The binder covers a patch of the phosphocarrier protein HPr made of two helices and their neighbouring loops. Isoleucine, phenylalanine and alanine side chains lie there among acidic and basic ones, and the binder, an antibody Fv, meets them with both its heavy chain (HC) and its light chain (LC).

Target sequence: MKIRLNDSTDATEIVSIANRFKNCDIDAQFGRYVIDLKSILGVLSFGLPKDIDINIMGPEIDIEIFNKAIKKWRV

Starting Fv: VH: QVQLVQSGAEVKKPGASVKVSCKAFGYTFTKYVIHWVRQAPGQGLEWVGWIKPNSGNTNYAQKFQGRVTMTRDTSISTAYMELSRLRSDDTAVYYCARRVGMASPFDIWGQGTMVTVSS VL: DIQMTQSPSSVSASVGDRVTIACRASESIDVFLNWYQQRPGKAPQLLIYAADTLESGVPSRFSGSGSGTDFTLTINSLQPEDFATYYCQQNSVKSYTFGGGTKLEIK

Here is the predicted structure of the unmutated complex.
Amino acid sequence: MKIRLNDSTDATEIVSIANRFKNCDIDAQFGRYVIDLKSILGVLSFGLPKDIDINIMGPEIDIEIFNKAIKKWRV
Amino acid sequence: QVQLVQSGAEVKKPGASVKVSCKAFGYTFTKYVIHWVRQAPGQGLEWVGWIKPNSGNTNYAQKFQGRVTMTRDTSISTAYMELSRLRSDDTAVYYCARRVGMASPFDIWGQGTMVTVSS
Amino acid sequence: DIQMTQSPSSVSASVGDRVTIACRASESIDVFLNWYQQRPGKAPQLLIYAADTLESGVPSRFSGSGSGTDFTLTINSLQPEDFATYYCQQNSVKSYTFGGGTKLEIK
Repeated sequence: MKIRLNDSTDATEIVSIANRFKNCDIDAQFGRYVIDLKSILGVLSFGLPKDIDINIMGPEIDIEIFNKAIKKWRV
Repeated sequence: QVQLVQSGAEVKKPGASVKVSCKAFGYTFTKYVIHWVRQAPGQGLEWVGWIKPNSGNTNYAQKFQGRVTMTRDTSISTAYMELSRLRSDDTAVYYCARRVGMASPFDIWGQGTMVTVSS
Repeated sequence: DIQMTQSPSSVSASVGDRVTIACRASESIDVFLNWYQQRPGKAPQLLIYAADTLESGVPSRFSGSGSGTDFTLTINSLQPEDFATYYCQQNSVKSYTFGGGTKLEIK
């Protein structure tokens, strides 16, 4: 899923959401750079605002719920 | 068929302990978190805690810290909840319920185990 | 802990009626809200998860809505089997709190 994060408020919120999914691996990617979406420092290192690709691996129901929770940032 | 089957009703005196079992059928026990929820007669649902069957890691509601112990035996796909120093207000139906991940709902519930604490 | 407030605590209704049950969280829980149905003498059963997604096998007369702090369960065209107690539950934080329940009774 491709999303847009505009500022550090968005970064803080999405990192908080991601940290609820402890049984999932959640990667944020921009170009060749891949970081853990659970890391606030990782997300901020992209330089916001930025369009980033989110990839989640884990239980199907958790993937469904996660995608719903981040839908407000979808581009 | 996926189901959780719990041990039978218990009658206990104040100060005793109770251990309730919850056996899983029809799915891979170690892939799902087991939650414990209780319901006093005529009252609502109250979360007690969870156990991750794979690791044995637990998390207890603050109210039950120091009185509850959750364990499991993966060889028989069974989770346990032990509550100590029982009081009359621990009288309730105790349910086990499963969830896939920490953000998921409780999709399968056991039938409940009535625990009565009376002198 | 996040407190969950349900209203009303009970409601009387007839078969065929539309019923709405409210659930309010003491702080934002985004979409991390579930609804359960409990028939007398039975374990709770999942109806709705993630605020508005129906569990498999749940009739389409049930619907959920809301995000943040205010959530609603709606039952269109009540059936006899719908007379039960309904609970909302938050799971947005490590504590898993339930609303106080709404008992739906036949008028």

Nothing here is measured: the structures are predicted, and every statement about binding is inferred from them. Numbering runs sequentially along each chain rather than by an antibody scheme. Binder residues carry HC or LC, and unlabelled residues are the target's.

At the start, CDR-H3 reaches Phe21, Pro59, Ile61 and Asp62. LC Phe32 lies against Arg20, Phe21 and Ile65, and LC Asp52 forms a salt bridge with Lys68. Each mutant is built on, and compared with, the best design so far, called the reference.

The first mutant is HC p.Lys52Arg / LC p.Tyr49Phe / LC p.Lys94Leu. HC Lys52 grazes Asn23, LC Lys94 has no lasting contact, and the framework residue LC Tyr49 covers Ile61, Glu64 and Ile65, hydrogen bonding to Glu64. The combination is predicted to diminish binding. Its placement on the target is uncertain, but phenylalanine lacks the hydroxyl for Glu64, which may contribute.

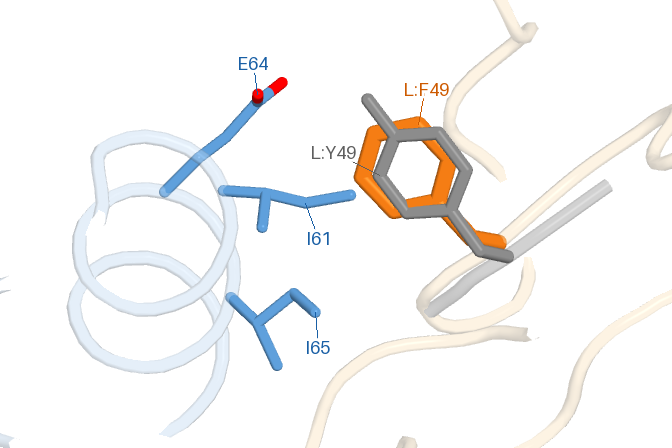
LC p.Tyr49Phe beside Ile61, Glu64 and Ile65, with the old side chain gray, the new one orange and target residues blue. Dashes in these pictures mark polar contacts in a single prediction; only those that persist from model to model count as bonds in the text.

In LC p.Val31Trp / p.Tyr49Asn / p.Thr53Tyr, the same tyrosine changes along with a CDR-L1 valine resting on Lys68 and Ala69 and a CDR-L2 threonine hydrogen bonded to Lys68. By the model, this mutant is less likely to bind. No reliable pose emerges; two large rings may crowd the helix, while asparagine would cover less of the isoleucines.

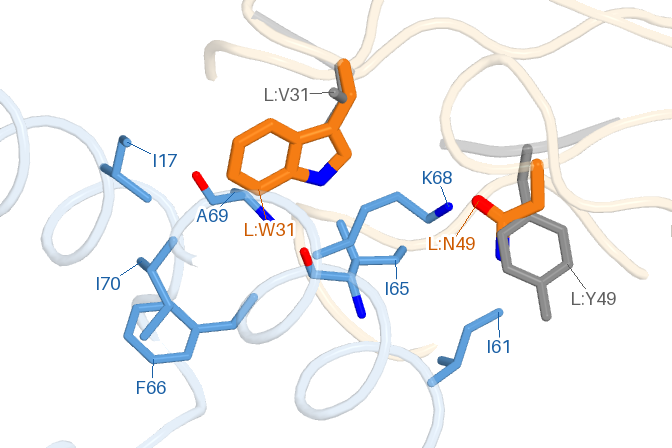
LC p.Tyr49Asn / p.Val31Trp laid onto the reference pose, near Ile61, Ile65, Lys68 and Ala69.

HC p.Gly101Thr / LC p.Val31Asp alters that valine and a CDR-H3 glycine that skims Asn23 and Asp62. The pair is predicted to be severely damaging, and the Fv cannot be placed with confidence. Burying a carboxylate could be costly even beside Lys68, or the loop may need glycine's flexibility.

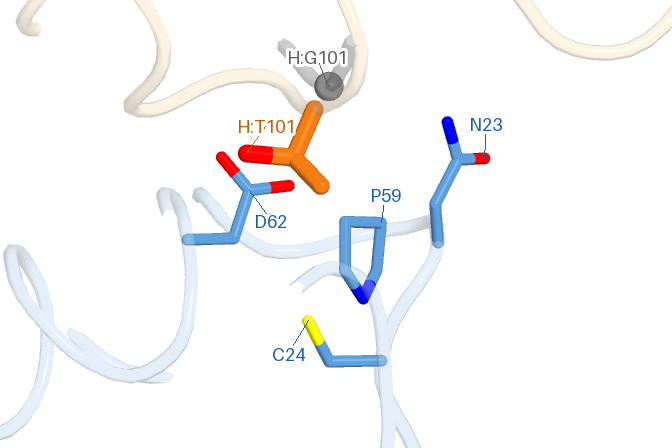
HC p.Gly101Thr laid onto the reference pose, with Asn23, Cys24, Pro59 and Asp62.

LC p.Asp30Asn replaces a CDR-L1 aspartate sitting close to Glu13. It is expected to enhance affinity and becomes the reference. The asparagine rests on Ala69 and hydrogen bonds to its backbone, while LC Ala50 gains a backbone hydrogen bond to Lys68. The amide probably relieves repulsion between two acids and supplies a donor, with almost no change in size.

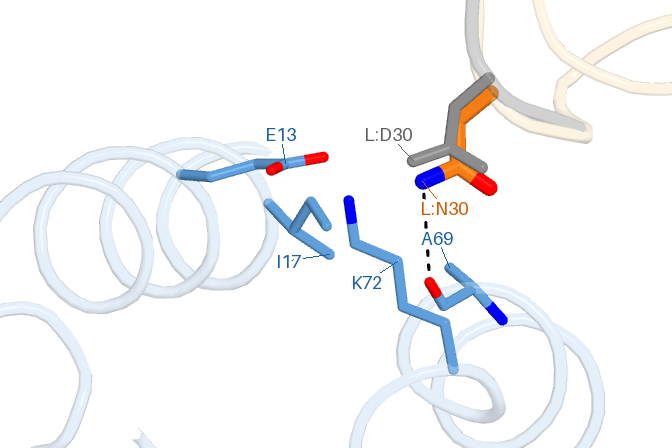
LC p.Asp30Asn among Glu13, Ile17, Ala69 and Lys72.

LC p.Thr53Ser / p.Tyr96Leu changes the threonine bonded to Lys68 and a CDR-L3 tyrosine with no regular target partner. This is predicted to be advantageous, and both substitutions are kept. LC Ser53 bonds to Glu64 as well as Lys68, while LC Leu96 stays out of contact. CDR-H3 adjusts too: HC Val100 gains a backbone hydrogen bond to Asn23, it and HC Ser104 leave Ile61, and HC Ser104 loses its bond to Asp62. The added bond to Glu64 plausibly helps, though neither substitution is tested alone.

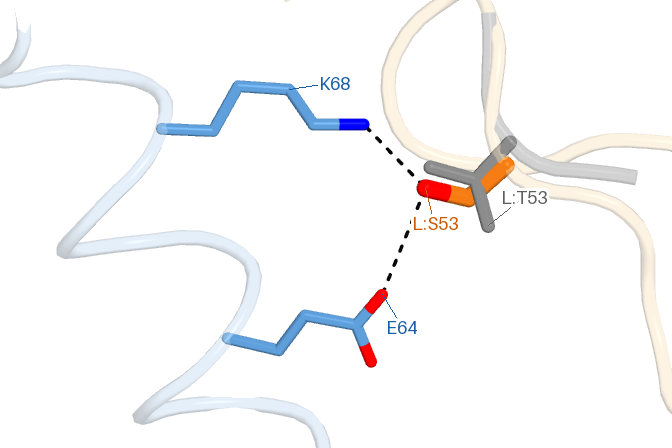
LC p.Thr53Ser with Glu64 and Lys68.

Next, LC p.Asn30Leu / p.Val31Ile / p.Tyr49Leu replaces three residues lining the helix from Ile61 to Ala69. Affinity is expected to fall sharply. LC Leu30 moves to Ile17, LC Ile31 retains only Ala69, and LC Leu49 touches Ile61 and Ile65 but not Glu64. The hydrogen bonds these positions made to Ala69 and Glu64 vanish, as does that from LC Ala50 to Lys68, suggesting that hydrophobic contact is a poor replacement for them.

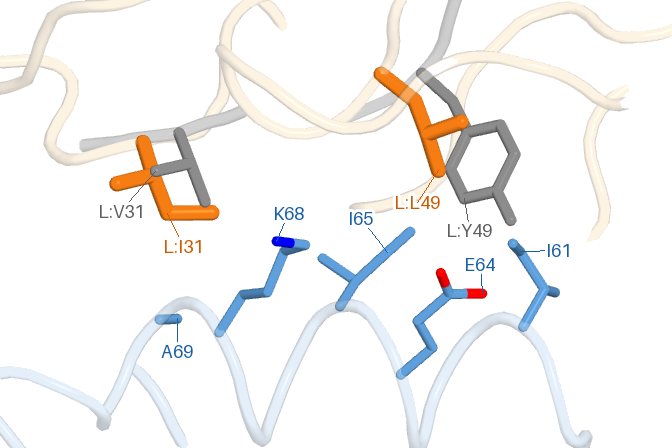
LC p.Tyr49Leu / p.Val31Ile along Ile61, Glu64, Ile65, Lys68 and Ala69.

HC p.Val100Ser / LC p.Asn30Val / LC p.Ser92Phe involves residues linked through backbone hydrogen bonds to Asn23, Ala69 and Arg20, respectively. The model finds the mutant far less likely to bind and offers no dependable pose. Losing the amide that bonds to Ala69 is one possible cause, and the bulk of LC Phe92 another.

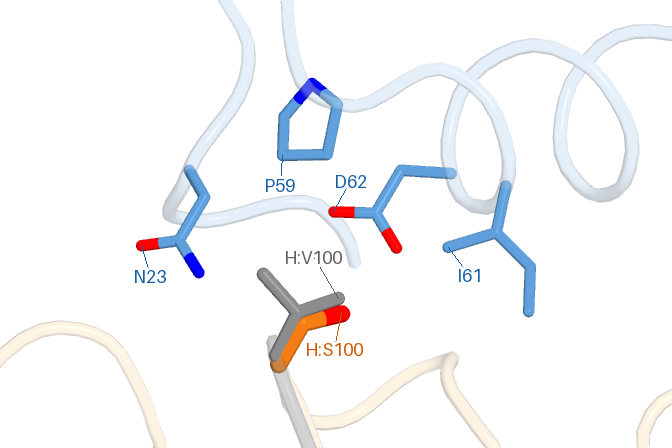
HC p.Val100Ser near Asn23, Pro59, Ile61 and Asp62.

With HC p.Val100Leu / HC p.Ser104Thr / LC p.Val93Thr, the valine bonded to Asn23 changes alongside a serine brushing Asp62 and Ile65 and a CDR-L3 valine brushing Arg20. The set is predicted to boost binding and is carried forward. HC Leu100 lies on Pro59 and HC Thr104 on Ile61, which HC Pro105 releases; LC Thr93 still only brushes Arg20. The extra carbons in CDR-H3 may fit this nonpolar spot better, although the credit cannot be divided.

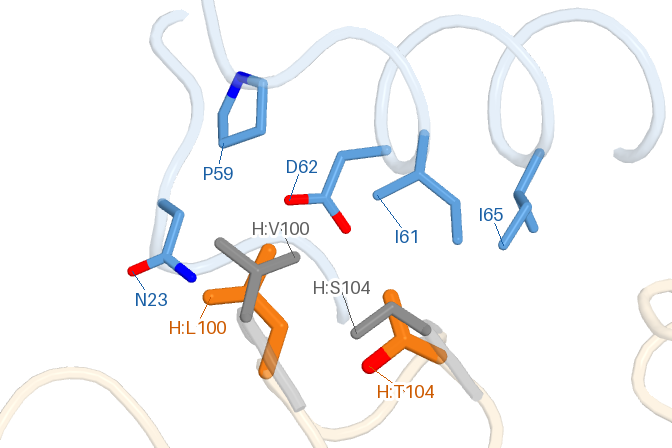
HC p.Val100Leu / p.Ser104Thr with Asn23, Pro59, Ile61, Asp62 and Ile65.

LC p.Asn30Tyr / p.Ala50Trp / p.Ser92Arg exchanges the partners of Ala69 and Arg20, plus the CDR-L2 alanine tucked against Ile65 and Lys68. Predicted binding is greatly diminished, with no trustworthy pose to inspect. Tryptophan may not fit in the alanine's space, and arginine would bring positive charge toward Arg20.

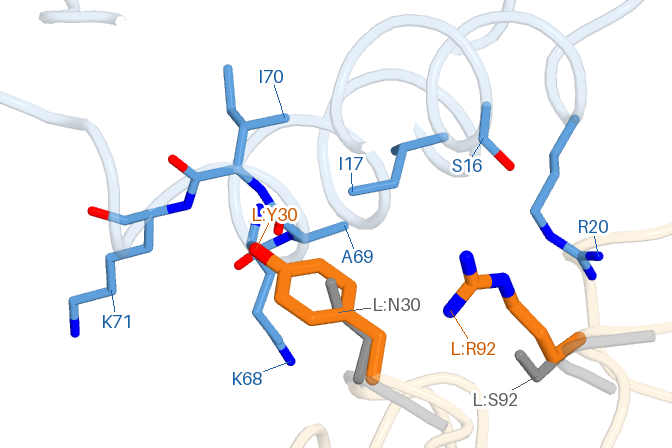
LC p.Asn30Tyr / p.Ser92Arg laid onto the reference pose, near Ser16, Ile17, Arg20 and Ala69.

In HC p.Leu100Met / LC p.Val31Gln / LC p.Tyr49Phe, the outgoing leucine touches Pro59, the valine Lys68 and Ala69, and the tyrosine Ile61, Glu64 and Ile65. This is expected to reduce affinity substantially. The new contacts cannot be established. The hydroxyl for Glu64 is again missing, but either of the longer, flexible side chains could share the blame.

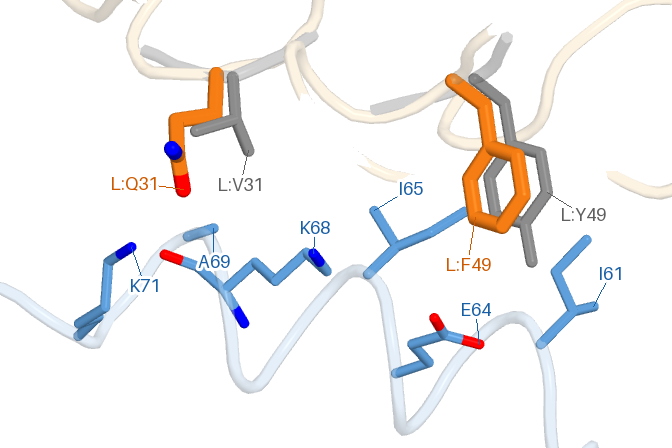
LC p.Tyr49Phe / p.Val31Gln beside Ile61, Glu64, Ile65, Lys68 and Ala69.

LC p.Asn30Tyr / p.Ala50Ile replaces the asparagine on Ala69 and the alanine on Ile65 and Lys68. Together they are predicted to be highly damaging. LC Tyr30 turns to Glu13, Ser16 and Ile17, hydrogen bonding to Ser16, and LC Ile50 keeps both neighbours. Elsewhere, LC Phe32 picks up Ile17 and LC Tyr49 picks up Lys68, but LC Val31 loses Lys68, HC Thr104 loses Ile61, and HC Leu100 trades Pro59 for Ile61. The added bulk seems to shift the whole interface, so new contacts need not mean a better fit.

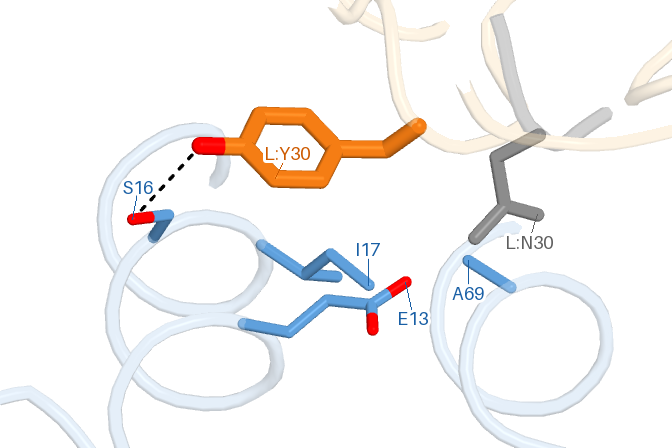
LC p.Asn30Tyr with Glu13, Ser16, Ile17 and Ala69.

HC p.Met102Tyr / LC p.Val31Tyr / LC p.Ser53Tyr acts on a methionine with a backbone bond to Arg20, the valine on Lys68 and Ala69, and the serine bridging Glu64 and Lys68. Binding becomes much less likely, by the model, and no pose is convincing. Rings at the two LC sites may be too large to sit around Lys68.

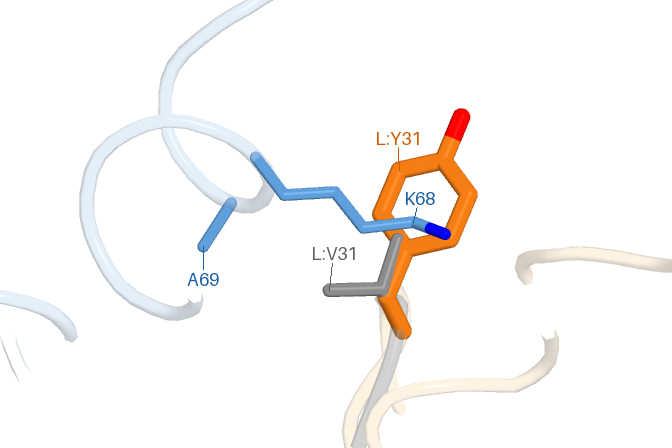
LC p.Val31Tyr next to Lys68 and Ala69.

LC p.Asn30Asp returns the asparagine bonded to Ala69 to its starting identity. The reversal is expected to reduce affinity. That bond disappears and a carboxylate again sits near Glu13, supporting the earlier reading that this site favors a neutral donor over an acid of the same shape.

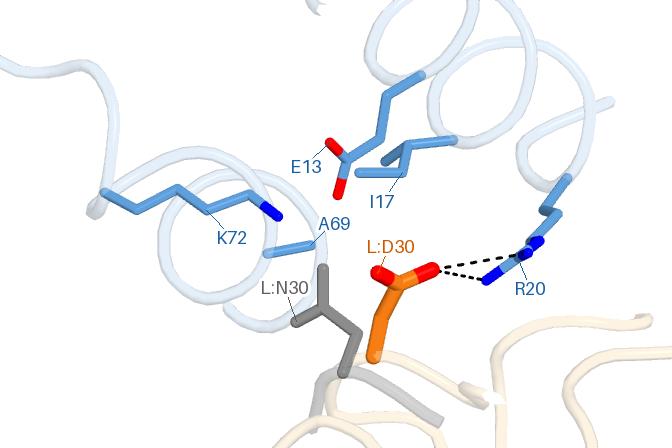
LC p.Asn30Asp among Glu13, Ile17, Arg20, Ala69 and Lys72.

LC p.Lys94Asp reverses the charge of a CDR-L3 residue with no persistent target contact. It is predicted to boost binding and joins the reference. The aspartate only just reaches Arg20, so the benefit is probably electrostatic: an acid near that arginine should suit it better than a lysine, even without a salt bridge.

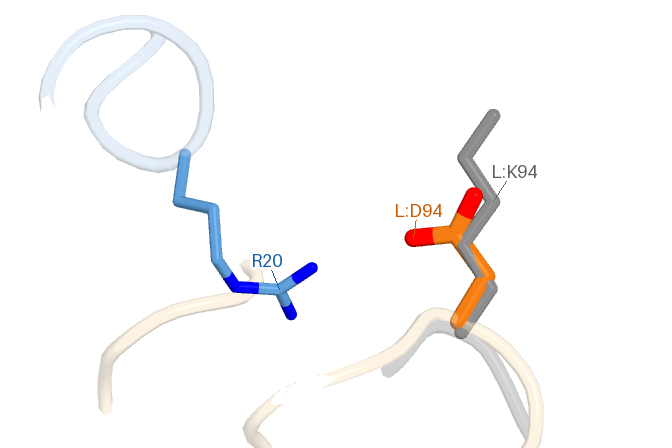
LC p.Lys94Asp and Arg20.

LC p.Glu55Gln / p.Ser92Lys pairs a CDR-L2 glutamate lacking any stable contact with the serine whose backbone bonds to Arg20. The mutant is predicted to be tolerated, with essentially no change, so the reference stands. LC Gln55 remains uninvolved and LC Lys92 preserves the bond, presumably because a main-chain interaction can survive some changes of side chain.

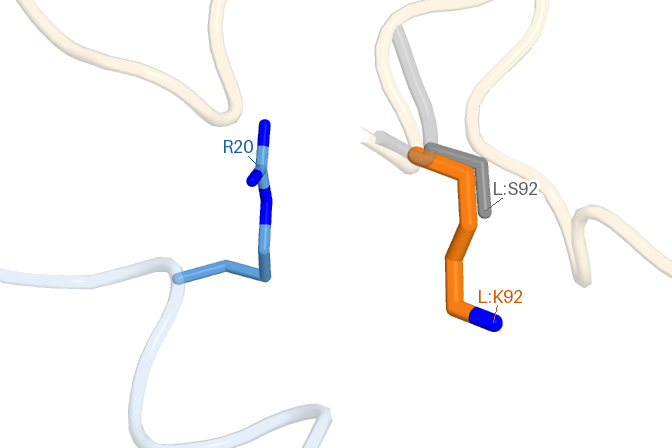
LC p.Ser92Lys and Arg20.

LC p.Val31Ile / p.Tyr49Arg / p.Asp94Ser changes the valine on Lys68 and Ala69, the tyrosine over Ile61, Glu64 and Ile65, and the aspartate near Arg20. The predicted effect is strongly damaging. LC Ile31 holds both contacts, LC Arg49 keeps Ile61 and forms a salt bridge with Glu64 but gives up Ile65, and LC Ser94 loses touch with Arg20. The salt bridge apparently cannot offset the other changes, which include losing both the ring and the acid.

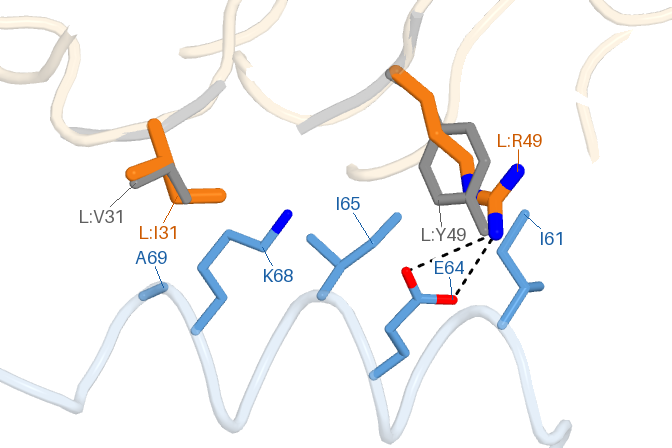
LC p.Tyr49Arg / p.Val31Ile against Ile61, Glu64, Ile65, Lys68 and Ala69.

In HC p.Thr104Ser / LC p.Ser92Thr / LC p.Thr93Asp, the HC threonine rests on Ile61, the serine has its backbone bond to Arg20, and the LC threonine grazes that arginine. The model makes this mutant less likely to bind. HC Ser104 swaps Ile61 for a hydrogen bond to Asp62, and HC Pro105 returns to Ile61. LC Thr92 leans on Arg20 and LC Asp93 merely grazes it, while the backbone bonds to it from LC position 92 and HC Met102 are lost. Those bonds, or the methyl group on Ile61, may account for the decline.

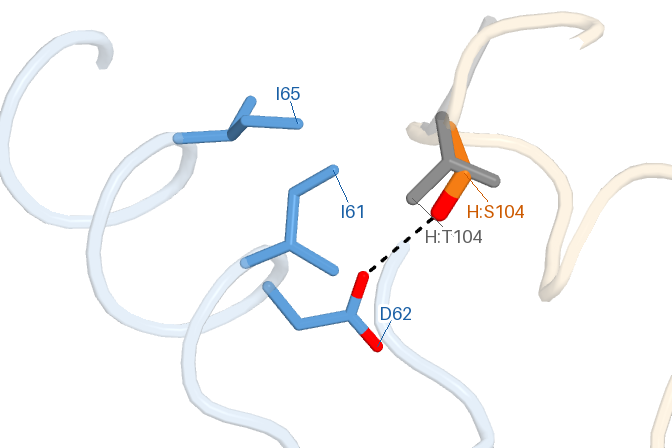
HC p.Thr104Ser with Ile61, Asp62 and Ile65.

HC p.Lys52Asn / p.Arg99Ala / p.Met102Leu replaces a CDR-H2 lysine now without a regular contact, a CDR-H3 arginine close to Arg20, and the methionine that lies on Arg20 and bonds to it through the backbone. The mutant is expected to enhance affinity, and all three substitutions are kept. HC Leu102 retains the backbone bond and settles against Lys22, while HC Asn52 and HC Ala99 make no consistent contact. Relief of repulsion from Arg20 is a likely contributor, though it cannot be separated from the leucine's packing.

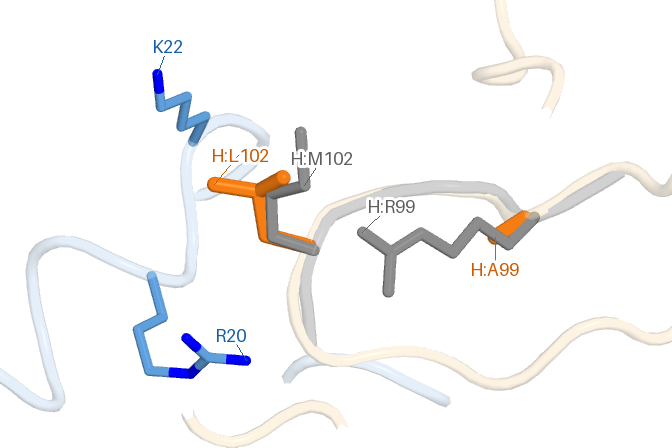
HC p.Met102Leu / p.Arg99Ala near Arg20 and Lys22.

This mutant is the best design overall and, by the model, far more likely to bind than the starting Fv. It carries HC p.Lys52Asn / p.Arg99Ala / p.Val100Leu / p.Met102Leu / p.Ser104Thr and LC p.Asp30Asn / p.Thr53Ser / p.Val93Thr / p.Lys94Asp / p.Tyr96Leu.

Final Fv: VH: QVQLVQSGAEVKKPGASVKVSCKAFGYTFTKYVIHWVRQAPGQGLEWVGWINPNSGNTNYAQKFQGRVTMTRDTSISTAYMELSRLRSDDTAVYYCARALGLATPFDIWGQGTMVTVSS VL: DIQMTQSPSSVSASVGDRVTIACRASESINVFLNWYQQRPGKAPQLLIYAADSLESGVPSRFSGSGSGTDFTLTINSLQPEDFATYYCQQNSTDSLTFGGGTKLEIK

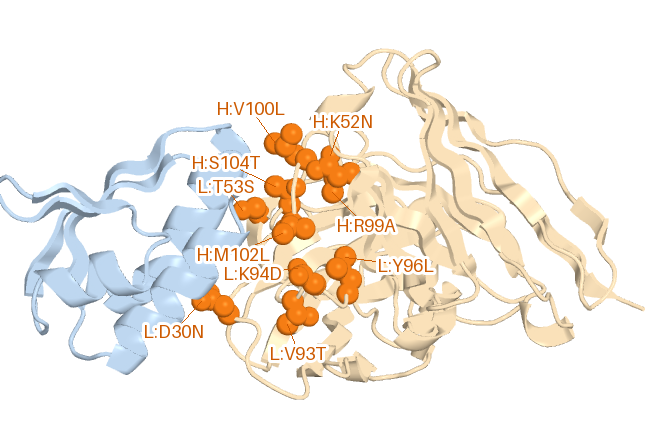
The whole final complex, with the target pale blue, the binder pale orange and side chains that differ from the start as orange spheres.

Along the helix from Ile61 to Ala69, the predictions favor aromatic cover for the isoleucines and compact side chains around it. LC Tyr49 supplies a ring and a hydroxyl for Glu64, and LC Phe32 spans both helices. LC Asn30 offers a neutral donor to the Ala69 backbone, LC Ser53 bridges Glu64 and Lys68, LC Asp52 pairs with Lys68, and small LC Val31 and LC Ala50 fit close against the helix. Every mutant altering LC position 31, 49 or 50 is predicted to bind less well, though always in company with other substitutions.

Across the loops, the predictions favor moderate nonpolar contact from CDR-H3: HC Leu100 on Pro59, HC Leu102 on Lys22, HC Ala103 on Phe21 and the threonine at HC position 104 on Ile61. Backbone hydrogen bonds tie HC Leu100 to Asn23, and HC Leu102, LC Asn91 and LC Ser92 to Arg20.

The clearest evidence, from single substitutions, concerns charge: asparagine is favored over aspartate at LC position 30 near Glu13, and aspartate over lysine at LC position 94 near Arg20. Removing HC Arg99 fits that pattern, although the tolerated mutant containing LC Lys92 suggests that placement matters. The predictions argue against an acid beside Glu13, bulky residues around Lys68 and Ala69, and trading well-placed hydrogen bonds for hydrophobic contact alone.